The target is an addiction module antidote protein of the bacterial HigA family.

Target sequence: MLILWIAIKKGNSFVRRIIKNPITPGEMLKEEFLIPLKLTQRHFANHIGVDTKTINRVVKGRTALTPELAVKFAAAFSMNAEFWLNLQHAVDLWKIHKSGKNLPKPLIKAS

Starting antibody Fv, with each chain numbered sequentially: VH: QVQLVQSGAEVKKPGSSVKVSCKASGYNIRSSTIHWVRQAPGQGLEWIGYIFLYFGEIEYNQKFKDKATITADESTNTAYMELSSLRSEDTAVYYCARINNVIAYWGQGTLVTVSS VL: DIQMTQSPSTLSASVGDRVTITCSASSSVNYIHWYQQKPGKAPKLLIYTTSNLASGVPARFSGSGSGTEFTLTISSLQPDDFATYYCHQFSNLPSTFGQGTKVEVK

The two are predicted to dock like this:
Amino acid sequence: MLILWIAIKKGNSFVRRIIKNPITPGEMLKEEFLIPLKLTQRHFANHIGVDTKTINRVVKGRTALTPELAVKFAAAFSMNAEFWLNLQHAVDLWKIHKSGKNLPKPLIKAS
Amino acid sequence: QVQLVQSGAEVKKPGSSVKVSCKASGYNIRSSTIHWVRQAPGQGLEWIGYIFLYFGEIEYNQKFKDKATITADESTNTAYMELSSLRSEDTAVYYCARINNVIAYWGQGTLVTVSS
Amino acid sequence: DIQMTQSPSTLSASVGDRVTITCSASSSVNYIHWYQQKPGKAPKLLIYTTSNLASGVPARFSGSGSGTEFTLTISSLQPDDFATYYCHQFSNLPSTFGQGTKVEVK
């Protein structure tokens, strides 16, 4: 999608690098949506039919954004769910990178 | 409050370049999409491009691809647009704007005048 | 590129008039923003996502439409409403604005 409010292009997603210290979906929700719209977490949670504590945990970065919740966020703001999923993907990849775990050696040579 | 404050007016000679700054306060520009829009004297609004700093996404209107260079510096919370090879038809007010599907906050504009 | 065409380009009106401005897209867009701009000032957001009133904007402003046809309505024009109005799409790159509608004193 060219514009979902964020222009995350397919080409860039295929040459994806690790984004250091990524913005969590919760930070994005708070800073770019809730604060500008003067919405409380409680009001937003009620609107999308989830418990307020669920939204609070996501905003605080304590829990991952689930695909189900990403679809609800996207519906609420008239945008593509991939925007929210890509934010969570960046967080997940950074955690793995930061953990220092060894990756398997390639089975095939790329050329 | 959320503000975008742009650098001051510039008078430039043809063939030179100019770099317009757009400093954000009240939020971190890393999370937002900053658009650049121009308005020639007495004319409408024309989109130049945007930057989404978080993903490193920069897009240009093809008309401006060889004219404008959009950058940003998270450490100073500032977006930039540089215009090169200035001509008289580049005389315009240049705006930065934080736009998504639920908001639009505009800077005050920067007049760039190109004359010999 | 998606061309946004506003109608009319200029509108003469009196205080109290109902004013309707249309914006036609050359192909379907998901939604638009409407801006008000006064001389020497930056554009100001009036309506976001087609029909949502921006914070601090008077209730006499409203927006509607979908697909390729959108409208901005001022139910009873006030002296502060004499300005130029723009529609704006950013569903497709390049992002495009309508050419503007100047609302001026009759």
């Amino acid at each position: 999608m060219l514009i979902l409010w964020i222009a995350i292009k397919k080409g860039n997603s295929f040459v994806r690098r690790i984004i250091k210290n990524p913005i969590t979906p919760g930070e994005m929700l708070k800073e770019e949506f809730l604060i500008p719209l003067k919405l409380t977490q409680r009001h937003f949670a009620n609107h999308i039919g989830v418990d307020t504590k669920t939204i609070n945990r996501v905003v605080k970065g304590r829990t991952a954004l689930t695909p189900e919740l990403a679809v609800k966020f996207a519906a609420a703001f008239s945008m593509n769910a991939e925007f929210w999923l890509n934010l969570q993907h960046a967080v997940d990849l950074w955690k793995i990178h930061k953990s220092g775990k060894n990756l398997p050696k390639p089975l095939i040579k790329a050329s | 409050q959320v503000q975008l404050v742009q650098s001051g007016a510039e008078v430039k000679k043809p063939g030179s370049s100019v770099k317009v700054s757009c400093k954000a306060s009240g939020y971190n520009i890393r999370s937002s999409t900053i658009h650049w829009v121009r308005q020639a004297p007495g004319q409408g609004l024309e989109w130049i491009g945007y930057i989404f700093l978080y993903f490193g996404e920069i897009e240009y209107n093809q008309k401006f691809k060889d004219k404008a260079t959009i950058t940003a510096d998270e450490s100073t919370n500032t977006a930039y647009m540089e215009l090169s090879s200035l001509r008289s038809e580049d005389t315009a007010v240049y705006y930065c704007a934080r736009i998504n599907n639920v908001i639009a906050y505009w800077g005050q504009g920067t007049l760039v005048t190109v004359s010999s | 590129d998606i061309q946004m065409t506003q109608s009319p380009s200029t509108l003469s009106a009196s205080v109290g008039d109902r004013v309707t401005i249309t914006c036609s897209a050359s192909s379907s867009v998901n939604y638009i923003h409407w801006y008000q701009q006064k001389p020497g000032k930056a554009p100001k957001l009036l309506i976001y996502t087609t029909s949502n009133l921006a914070s601090g904007v008077p209730a006499r402003f409203s927006g509607s439409g979908s697909g390729t046809e959108f409208t901005l309505t001022i139910s009873s024009l006030q002296p502060d409403d004499f300005a130029t109005y723009y529609c704006h799409q950013f569903s497709n790159l390049p992002s495009t604005f309508g050419q503007g509608t100047k609302v001026e004193v009759k």

All structures and outcomes here are computed predictions, with no experiment behind them.

## Design 1: light 93

Light p.Leu93Glu replaces a leucine that has no lasting contact with the target. Predicted binding is essentially unchanged, and the starting design remains the current lead. The glutamate finds no partner either, which probably explains why the added charge matters so little.

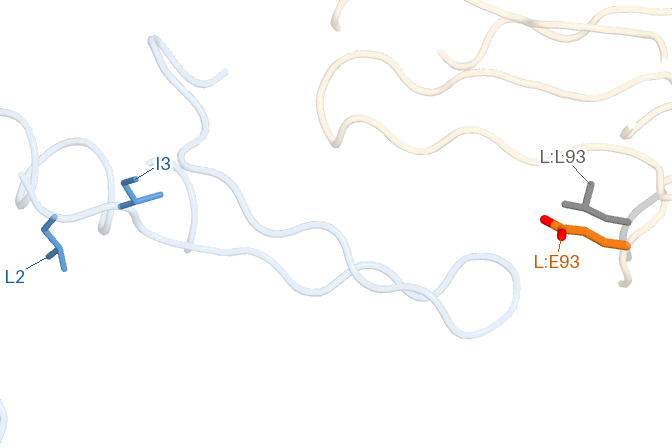
Light p.Leu93Glu with target Leu2 and Ile3, showing the old side chain in gray, the new one in orange and the target in blue. These views use one predicted model apiece and draw its polar contacts as dashes; some don't hold up in repeat predictions, and the text doesn't count them.

## Design 2: heavy 30, 31, 55 and 98

The swaps are heavy p.Arg30Trp, p.Ser31Asp, p.Phe55Tyr and p.Arg98Lys. Arg30 hydrogen-bonds to the target backbone at Lys20 and Asn21, Ser31 and Arg98 both engage target Glu32, and Phe55 lies among target Ile6, Ile8, Ile19, Asn86 and Leu87.

The set is predicted to destabilize the complex severely, leaving no reliable pose. An aspartate beside target Glu32 may be repelled, but any of the four swaps could contribute.

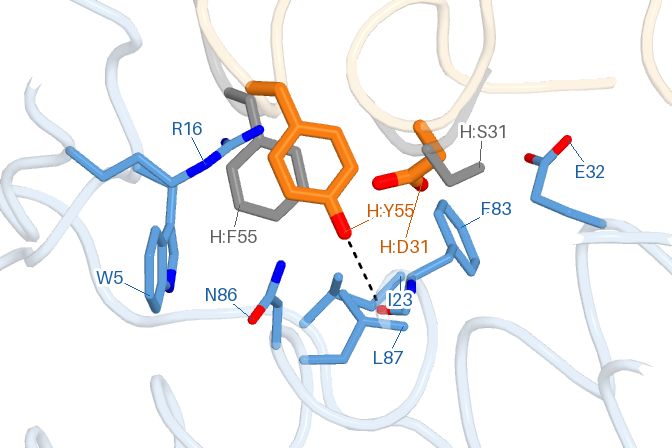
Heavy p.Phe55Tyr and p.Ser31Asp with target Ile23, Glu32, Asn86 and Leu87.

## Design 3: heavy 30, 31 and 98, light 31

Heavy p.Arg30Ile, p.Ser31Ala and p.Arg98Ile change three of the same residues, including the arginine that forms a salt bridge with target Glu32. Light p.Tyr31Ile replaces a tyrosine grazing target Ser78.

This design ranks far lower, and its placement is uncertain. None of the new side chains can form hydrogen bonds, so lost polar anchoring is a plausible cause.

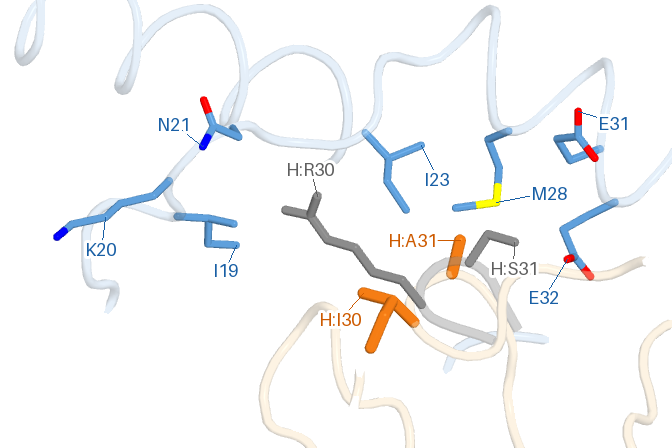
Heavy p.Arg30Ile and p.Ser31Ala, overlaid on the earlier pose, with target Lys20, Asn21 and Glu32.

## Design 4: heavy 33

Heavy p.Thr33Ile changes a threonine with no regular target partner. The swap is predicted to improve binding and gives us a new lead.

The isoleucine rests against target Leu2, while heavy Phe55 loses touch with target Asn86. A larger, nonpolar side chain probably suits the target's greasy N-terminus.

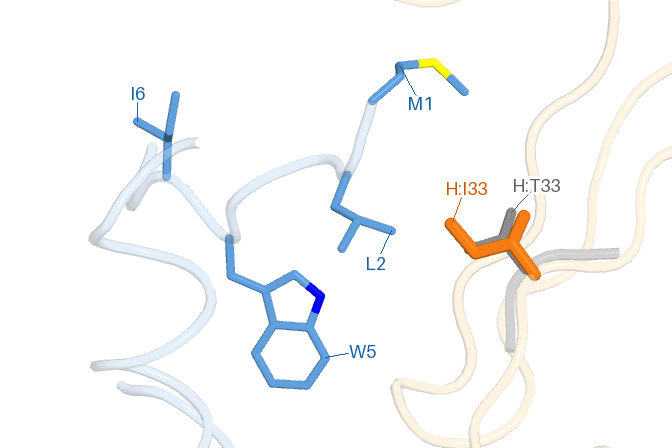
Heavy p.Thr33Ile with target Met1, Leu2, Trp5 and Ile6.

## Design 5: heavy 57 and 103, light 31 and 90

Heavy p.Glu57Val and p.Ile103Lys join light p.Tyr31Asp and p.Phe90Asp. In the current lead, heavy Glu57 has no stable contact, heavy Ile103 meets target Pro36, and both light residues engage target Met1.

Predicted binding is much worse, with no trustworthy pose. Three swaps put charges beside nonpolar target residues, which may cost hydration without offering a salt bridge in return.

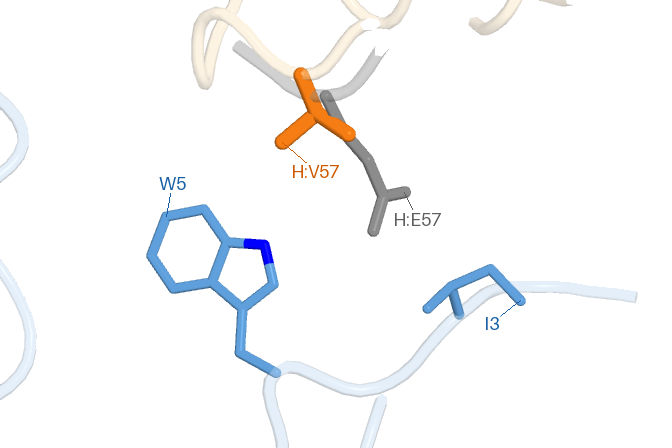
Heavy p.Glu57Val, overlaid on the earlier pose, with target Ile3 and Trp5.

## Design 6: heavy 31 and 50

Heavy p.Ser31Met replaces a serine that touches target Met28 and hydrogen-bonds to target Glu32. Heavy p.Tyr50Arg changes a residue currently out of steady contact. The pair is predicted to stabilize the complex, and both swaps are carried forward.

Met31 stretches across target Ile23, Glu27, Met28, Glu31 and Glu32, and heavy Phe55 regains target Asn86. Arg50 finds no partner, so the methionine's wider packing is the likelier explanation, though it is not tested alone.

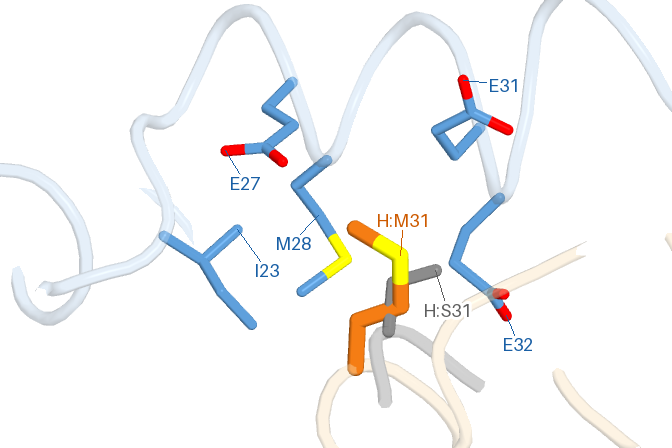
Heavy p.Ser31Met with target Ile23, Glu27, Met28, Glu31 and Glu32.

## Design 7: heavy 55, 102 and 103, light 31

Here heavy p.Phe55Gln, p.Val102Phe and p.Ile103Phe accompany light p.Tyr31Ala. The old heavy residues cover the target's Ile19/Leu87 patch, Phe33/Leu37 patch and Pro36, respectively, while the tyrosine skims target Ser78.

The design ranks much lower and cannot be placed reliably. Glutamine may be too polar for its patch, and two new rings may crowd the heavy CDR3 loop.

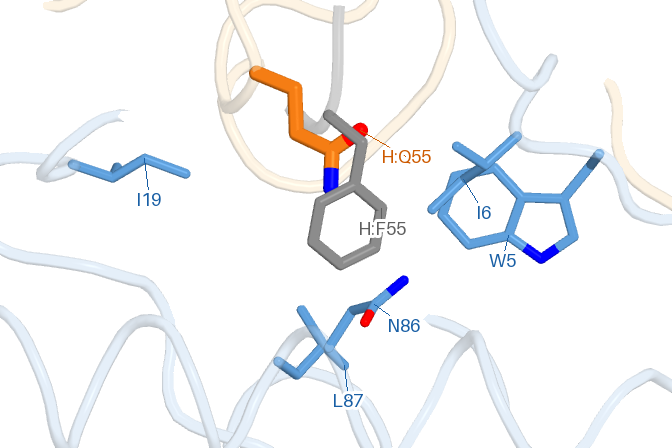
Heavy p.Phe55Gln with target Ile6, Ile19, Asn86 and Leu87.

## Design 8: heavy 30 and 52

Heavy p.Arg30Ser and p.Phe52Leu shorten an arginine that engages target Asn21 and Ile23 and a phenylalanine that meets target Phe83. Together they are predicted to impair binding, and neither is kept.

Ser30 only brushes target Ile23, and Leu52 loses Phe83. The pose shifts, moving heavy Tyr54 from target Ile19 and Pro22 toward Met28 and Phe83. The larger originals probably help hold the antibody in register.

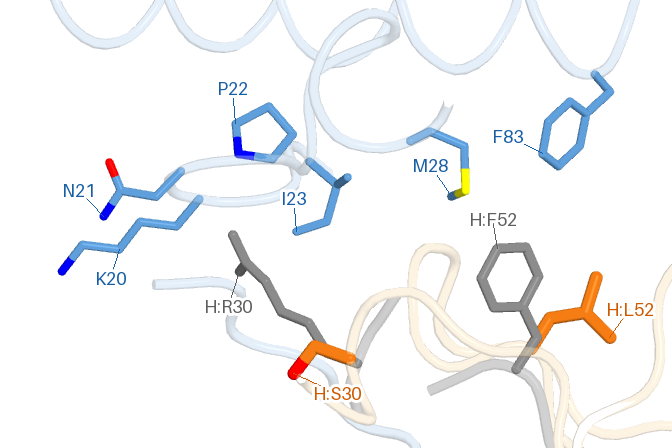
Heavy p.Arg30Ser and p.Phe52Leu with target Asn21, Ile23 and Phe83.

## Design 9: heavy 50 and 103, light 31 and 91

Heavy p.Arg50Tyr restores the original tyrosine, alongside heavy p.Ile103Ala, light p.Tyr31Phe and light p.Ser91Asn. Heavy Ile103 lies against target Pro36 and light Tyr31 grazes target Ser78, while the other two lack steady contacts.

This combination is predicted to bind better and becomes the current lead. The new residues make only glancing contacts, but heavy Tyr105 now reaches target Pro36, and heavy Asn100 gains a hydrogen bond to target Glu32. Heavy Met31 and Phe55 lose some packing. The small alanine may let its loop settle differently, although no one swap can take the credit.

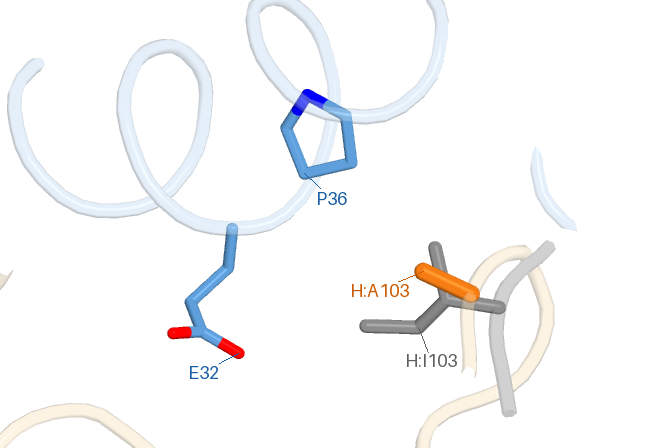
Heavy p.Ile103Ala with target Glu32 and Pro36.

## Design 10: heavy 31 and 33, light 31 and 90

Heavy p.Met31Asn and p.Ile33Gly come with light p.Phe31Gly and p.Phe90Leu. Heavy Met31 covers target Ile23, Glu27 and Glu31, and heavy Ile33 currently has no firm contact. The light rings sit by target Ser78 and Leu4, respectively.

The result ranks far below the lead. Asn31 retains only target Ile23, light Leu90 meets target Ile3, and heavy Arg30, Phe52 and Tyr54 all lose interactions. Removing so much bulk probably loosens the neighboring loops.

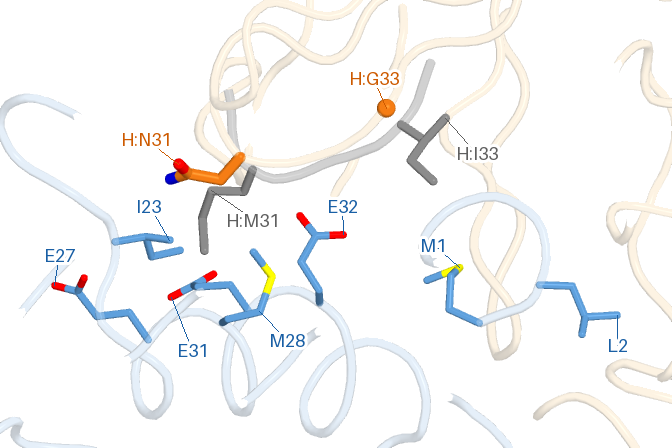
Heavy p.Met31Asn and p.Ile33Gly with target Leu2, Ile23, Glu27 and Glu31.

## Design 11: heavy 33 and 52

Heavy p.Ile33Val trims a side chain with no firm contact, and heavy p.Phe52Tyr adds a hydroxyl to the ring touching target Phe83. The design ranks about level, so the lead stays.

Tyr52 keeps Phe83 and Val33 has no partner, though heavy Phe55 loses target Ile19. Preserving a branched side chain and an aromatic ring seems sufficient here.

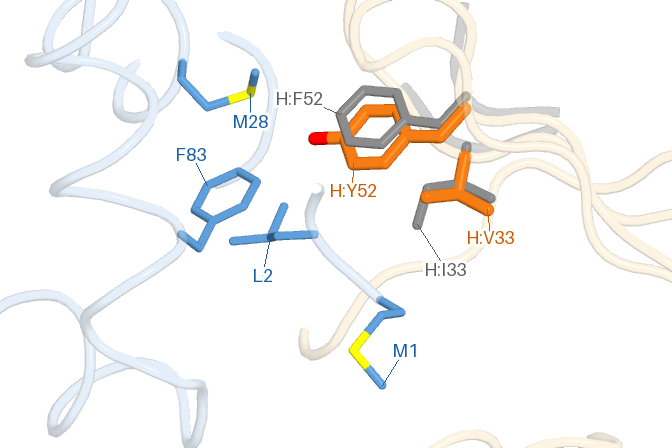
Heavy p.Phe52Tyr and p.Ile33Val with target Leu2, Met28 and Phe83.

## Design 12: heavy 55 and 100

Heavy p.Phe55Glu changes the ring against target Ile19 and Leu87, and heavy p.Asn100Arg replaces a hydrogen-bond partner of target Glu32. The pair is predicted to destabilize the complex greatly, and no dependable pose emerges. Glutamate likely suits that oily patch poorly, and arginine may be too long for the asparagine's place.

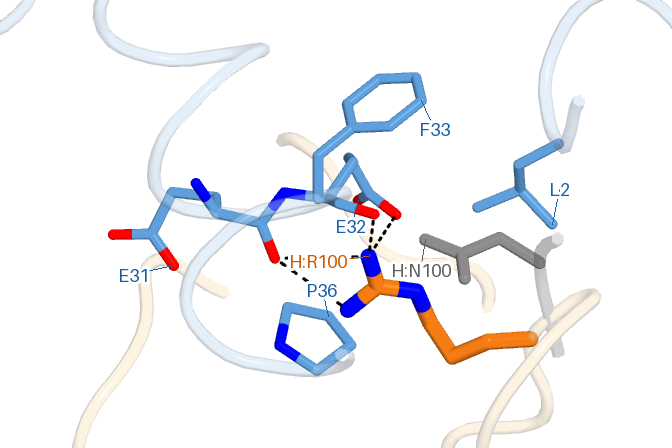
Heavy p.Asn100Arg with target Glu31, Glu32, Phe33 and Pro36.

## Design 13: heavy 31, 33 and 57, light 93

Heavy p.Met31Asn and p.Ile33Gly return, now with heavy p.Glu57Asp and light p.Leu93Met. Only Met31 has steady contacts, with target Ile23, Glu27 and Glu31.

Again the predicted binding is far worse. Asn31 touches target Ile23 and Glu32, but the pose moves, and heavy Arg30, Tyr54 and Phe55 shed interactions. The two swaps shared with design 10 are the likeliest cause, though their effects cannot be separated.

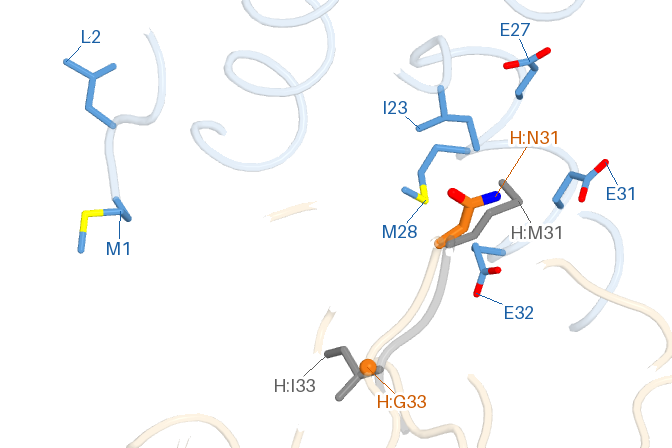
Heavy p.Met31Asn and p.Ile33Gly with target Ile23, Glu27, Glu31 and Glu32.

## Design 14: heavy 50 and 54 to 56

The swaps are heavy p.Tyr50Asp, p.Tyr54Phe, p.Phe55Leu and p.Gly56Ala. Tyr54 and Phe55 share target Ile19 and Leu87, and Tyr54 also hydrogen-bonds to the backbone of target Ile23. Tyr50 skims target Met1, and Gly56 has no partner.

This set is predicted to impair binding heavily. Phe54 keeps the packing but lacks the hydrogen bond, Leu55 merely brushes target Arg17 and Ile19, and Asp50 and Ala56 have no steady contacts. Being hydrophobic is apparently not enough, and the hydroxyl and the ring's shape may both matter.

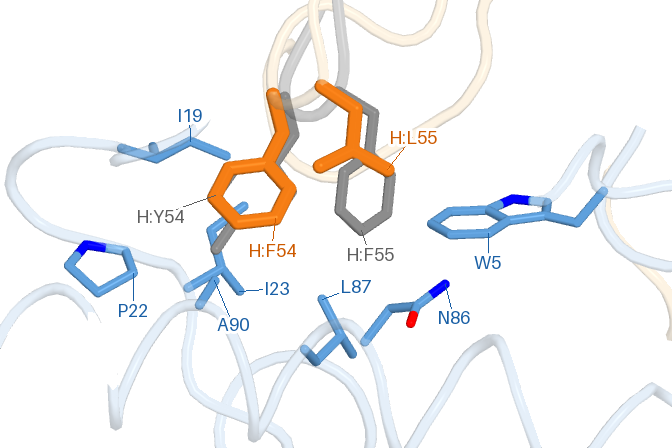
Heavy p.Tyr54Phe and p.Phe55Leu with target Ile19, Pro22, Ile23 and Leu87.

## Design 15: heavy 52, 55 and 102, light 91

Heavy p.Phe52Gly, p.Phe55Tyr and p.Val102Ala alter the residues covering target Phe83, Ile19/Leu87 and Phe33/Leu37, respectively. Light p.Asn91Ser reverts a residue grazing target Ile3.

The design ranks much lower. Gly52 loses target Phe83, Tyr55 trades Ile19 for Asn86, Ala102 keeps only Leu37, and light Ser91 loses contact. The pose shifts and heavy Tyr54 slides toward target Phe83, as in design 8, suggesting that it fills space left by the missing ring at heavy 52.

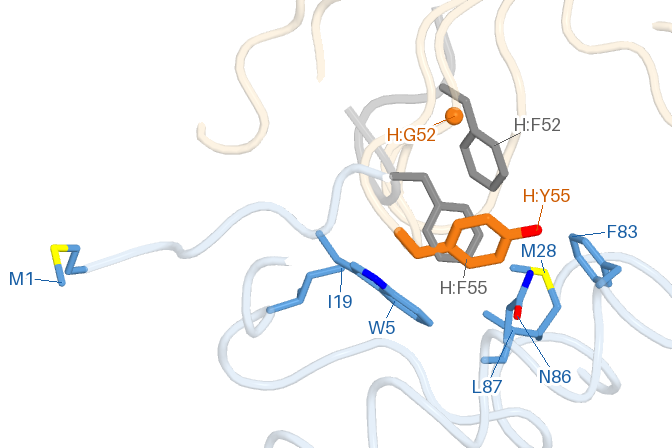
Heavy p.Phe55Tyr and p.Phe52Gly with target Ile19, Phe83, Asn86 and Leu87.

## Design 16: heavy 55, light 31

Heavy p.Phe55Arg replaces the ring on target Ile19 and Leu87, while light p.Phe31Leu replaces one skimming target Ser78. The pair is predicted to bind far worse.

Light Leu31 keeps its faint contact, but Arg55 leaves the hydrophobic patch and only grazes target Ile3, Arg16 and Asn86. That makes the heavy swap the stronger suspect.

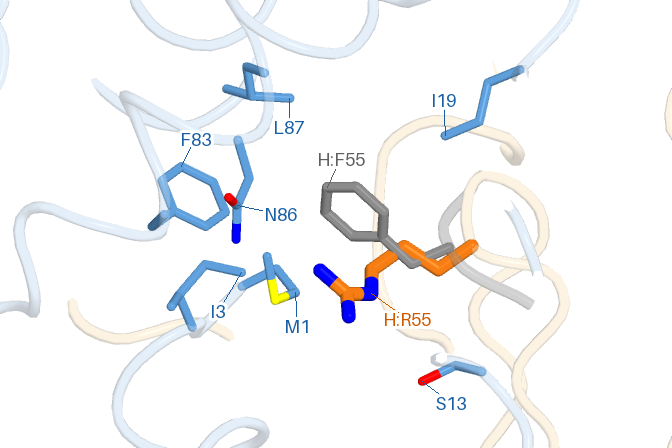
Heavy p.Phe55Arg with target Ile3, Ile19, Asn86 and Leu87.

## Design 17: heavy 27 and 29

Heavy p.Tyr27His changes a residue just touching target Glu32, and heavy p.Ile29Val trims one with no target partner. The design ranks higher and takes the lead.

The new residues' own contacts are unchanged and do not explain the gain. However, heavy Met31 and Ser32 pick up target Glu32 and heavy Phe55 regains target Asn86, while heavy Asn100 loses one hydrogen bond. A subtle reshaping of heavy CDR1 may be responsible.

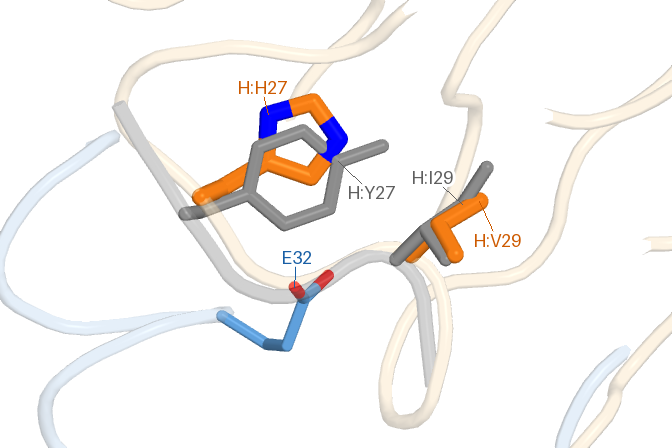
Heavy p.Tyr27His and p.Ile29Val with target Glu32.

## What this target wants

Design 17 is the best overall, ranking far above the start with a confidently modelled interface. It carries heavy p.Tyr27His, p.Ile29Val, p.Ser31Met, p.Thr33Ile and p.Ile103Ala, plus light p.Tyr31Phe and p.Ser91Asn.

Final sequence: VH: QVQLVQSGAEVKKPGSSVKVSCKASGHNVRMSIIHWVRQAPGQGLEWIGYIFLYFGEIEYNQKFKDKATITADESTNTAYMELSSLRSEDTAVYYCARINNVAAYWGQGTLVTVSS VL: DIQMTQSPSTLSASVGDRVTITCSASSSVNFIHWYQQKPGKAPKLLIYTTSNLASGVPARFSGSGSGTEFTLTISSLQPDDFATYYCHQFNNLPSTFGQGTKVEVK

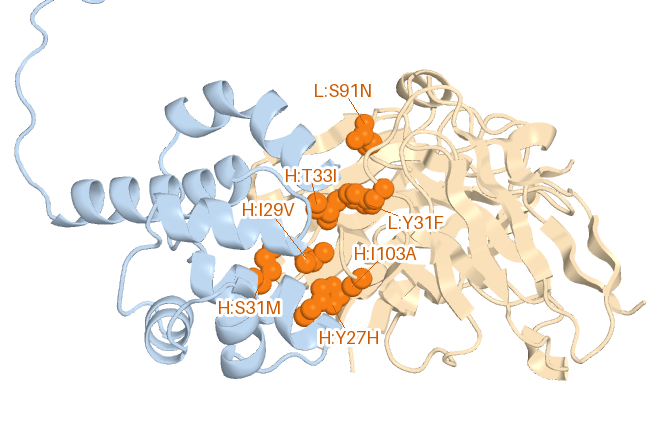
The final complex, with the target pale blue, the binder pale orange and the side chains that differ from the start as orange spheres.

The predictions favor an aromatic cluster in heavy CDR2: Phe or Tyr at 52 against target Phe83, Tyr54 hydrogen-bonding to the backbone of target Ile23, and Phe55 on target Ile19 and Leu87. Every design replacing Phe55 ranks far lower, although each has other swaps too.

They also favor a long, flexible methionine at heavy 31, a branched nonpolar residue at heavy 33 near the target's N-terminus, and heavy Val102 against target Phe33 and Leu37. Polar anchors complete the interface, with heavy Arg30 holding the target backbone at Lys20 and Asn21, and heavy Ser32, Arg98 and Asn100 gathered around target Glu32.

The changes to avoid, by these predictions, are placing charges against the hydrophobic patches, stripping out the arginine anchors, and shrinking the side chains that appear to hold the loops in place.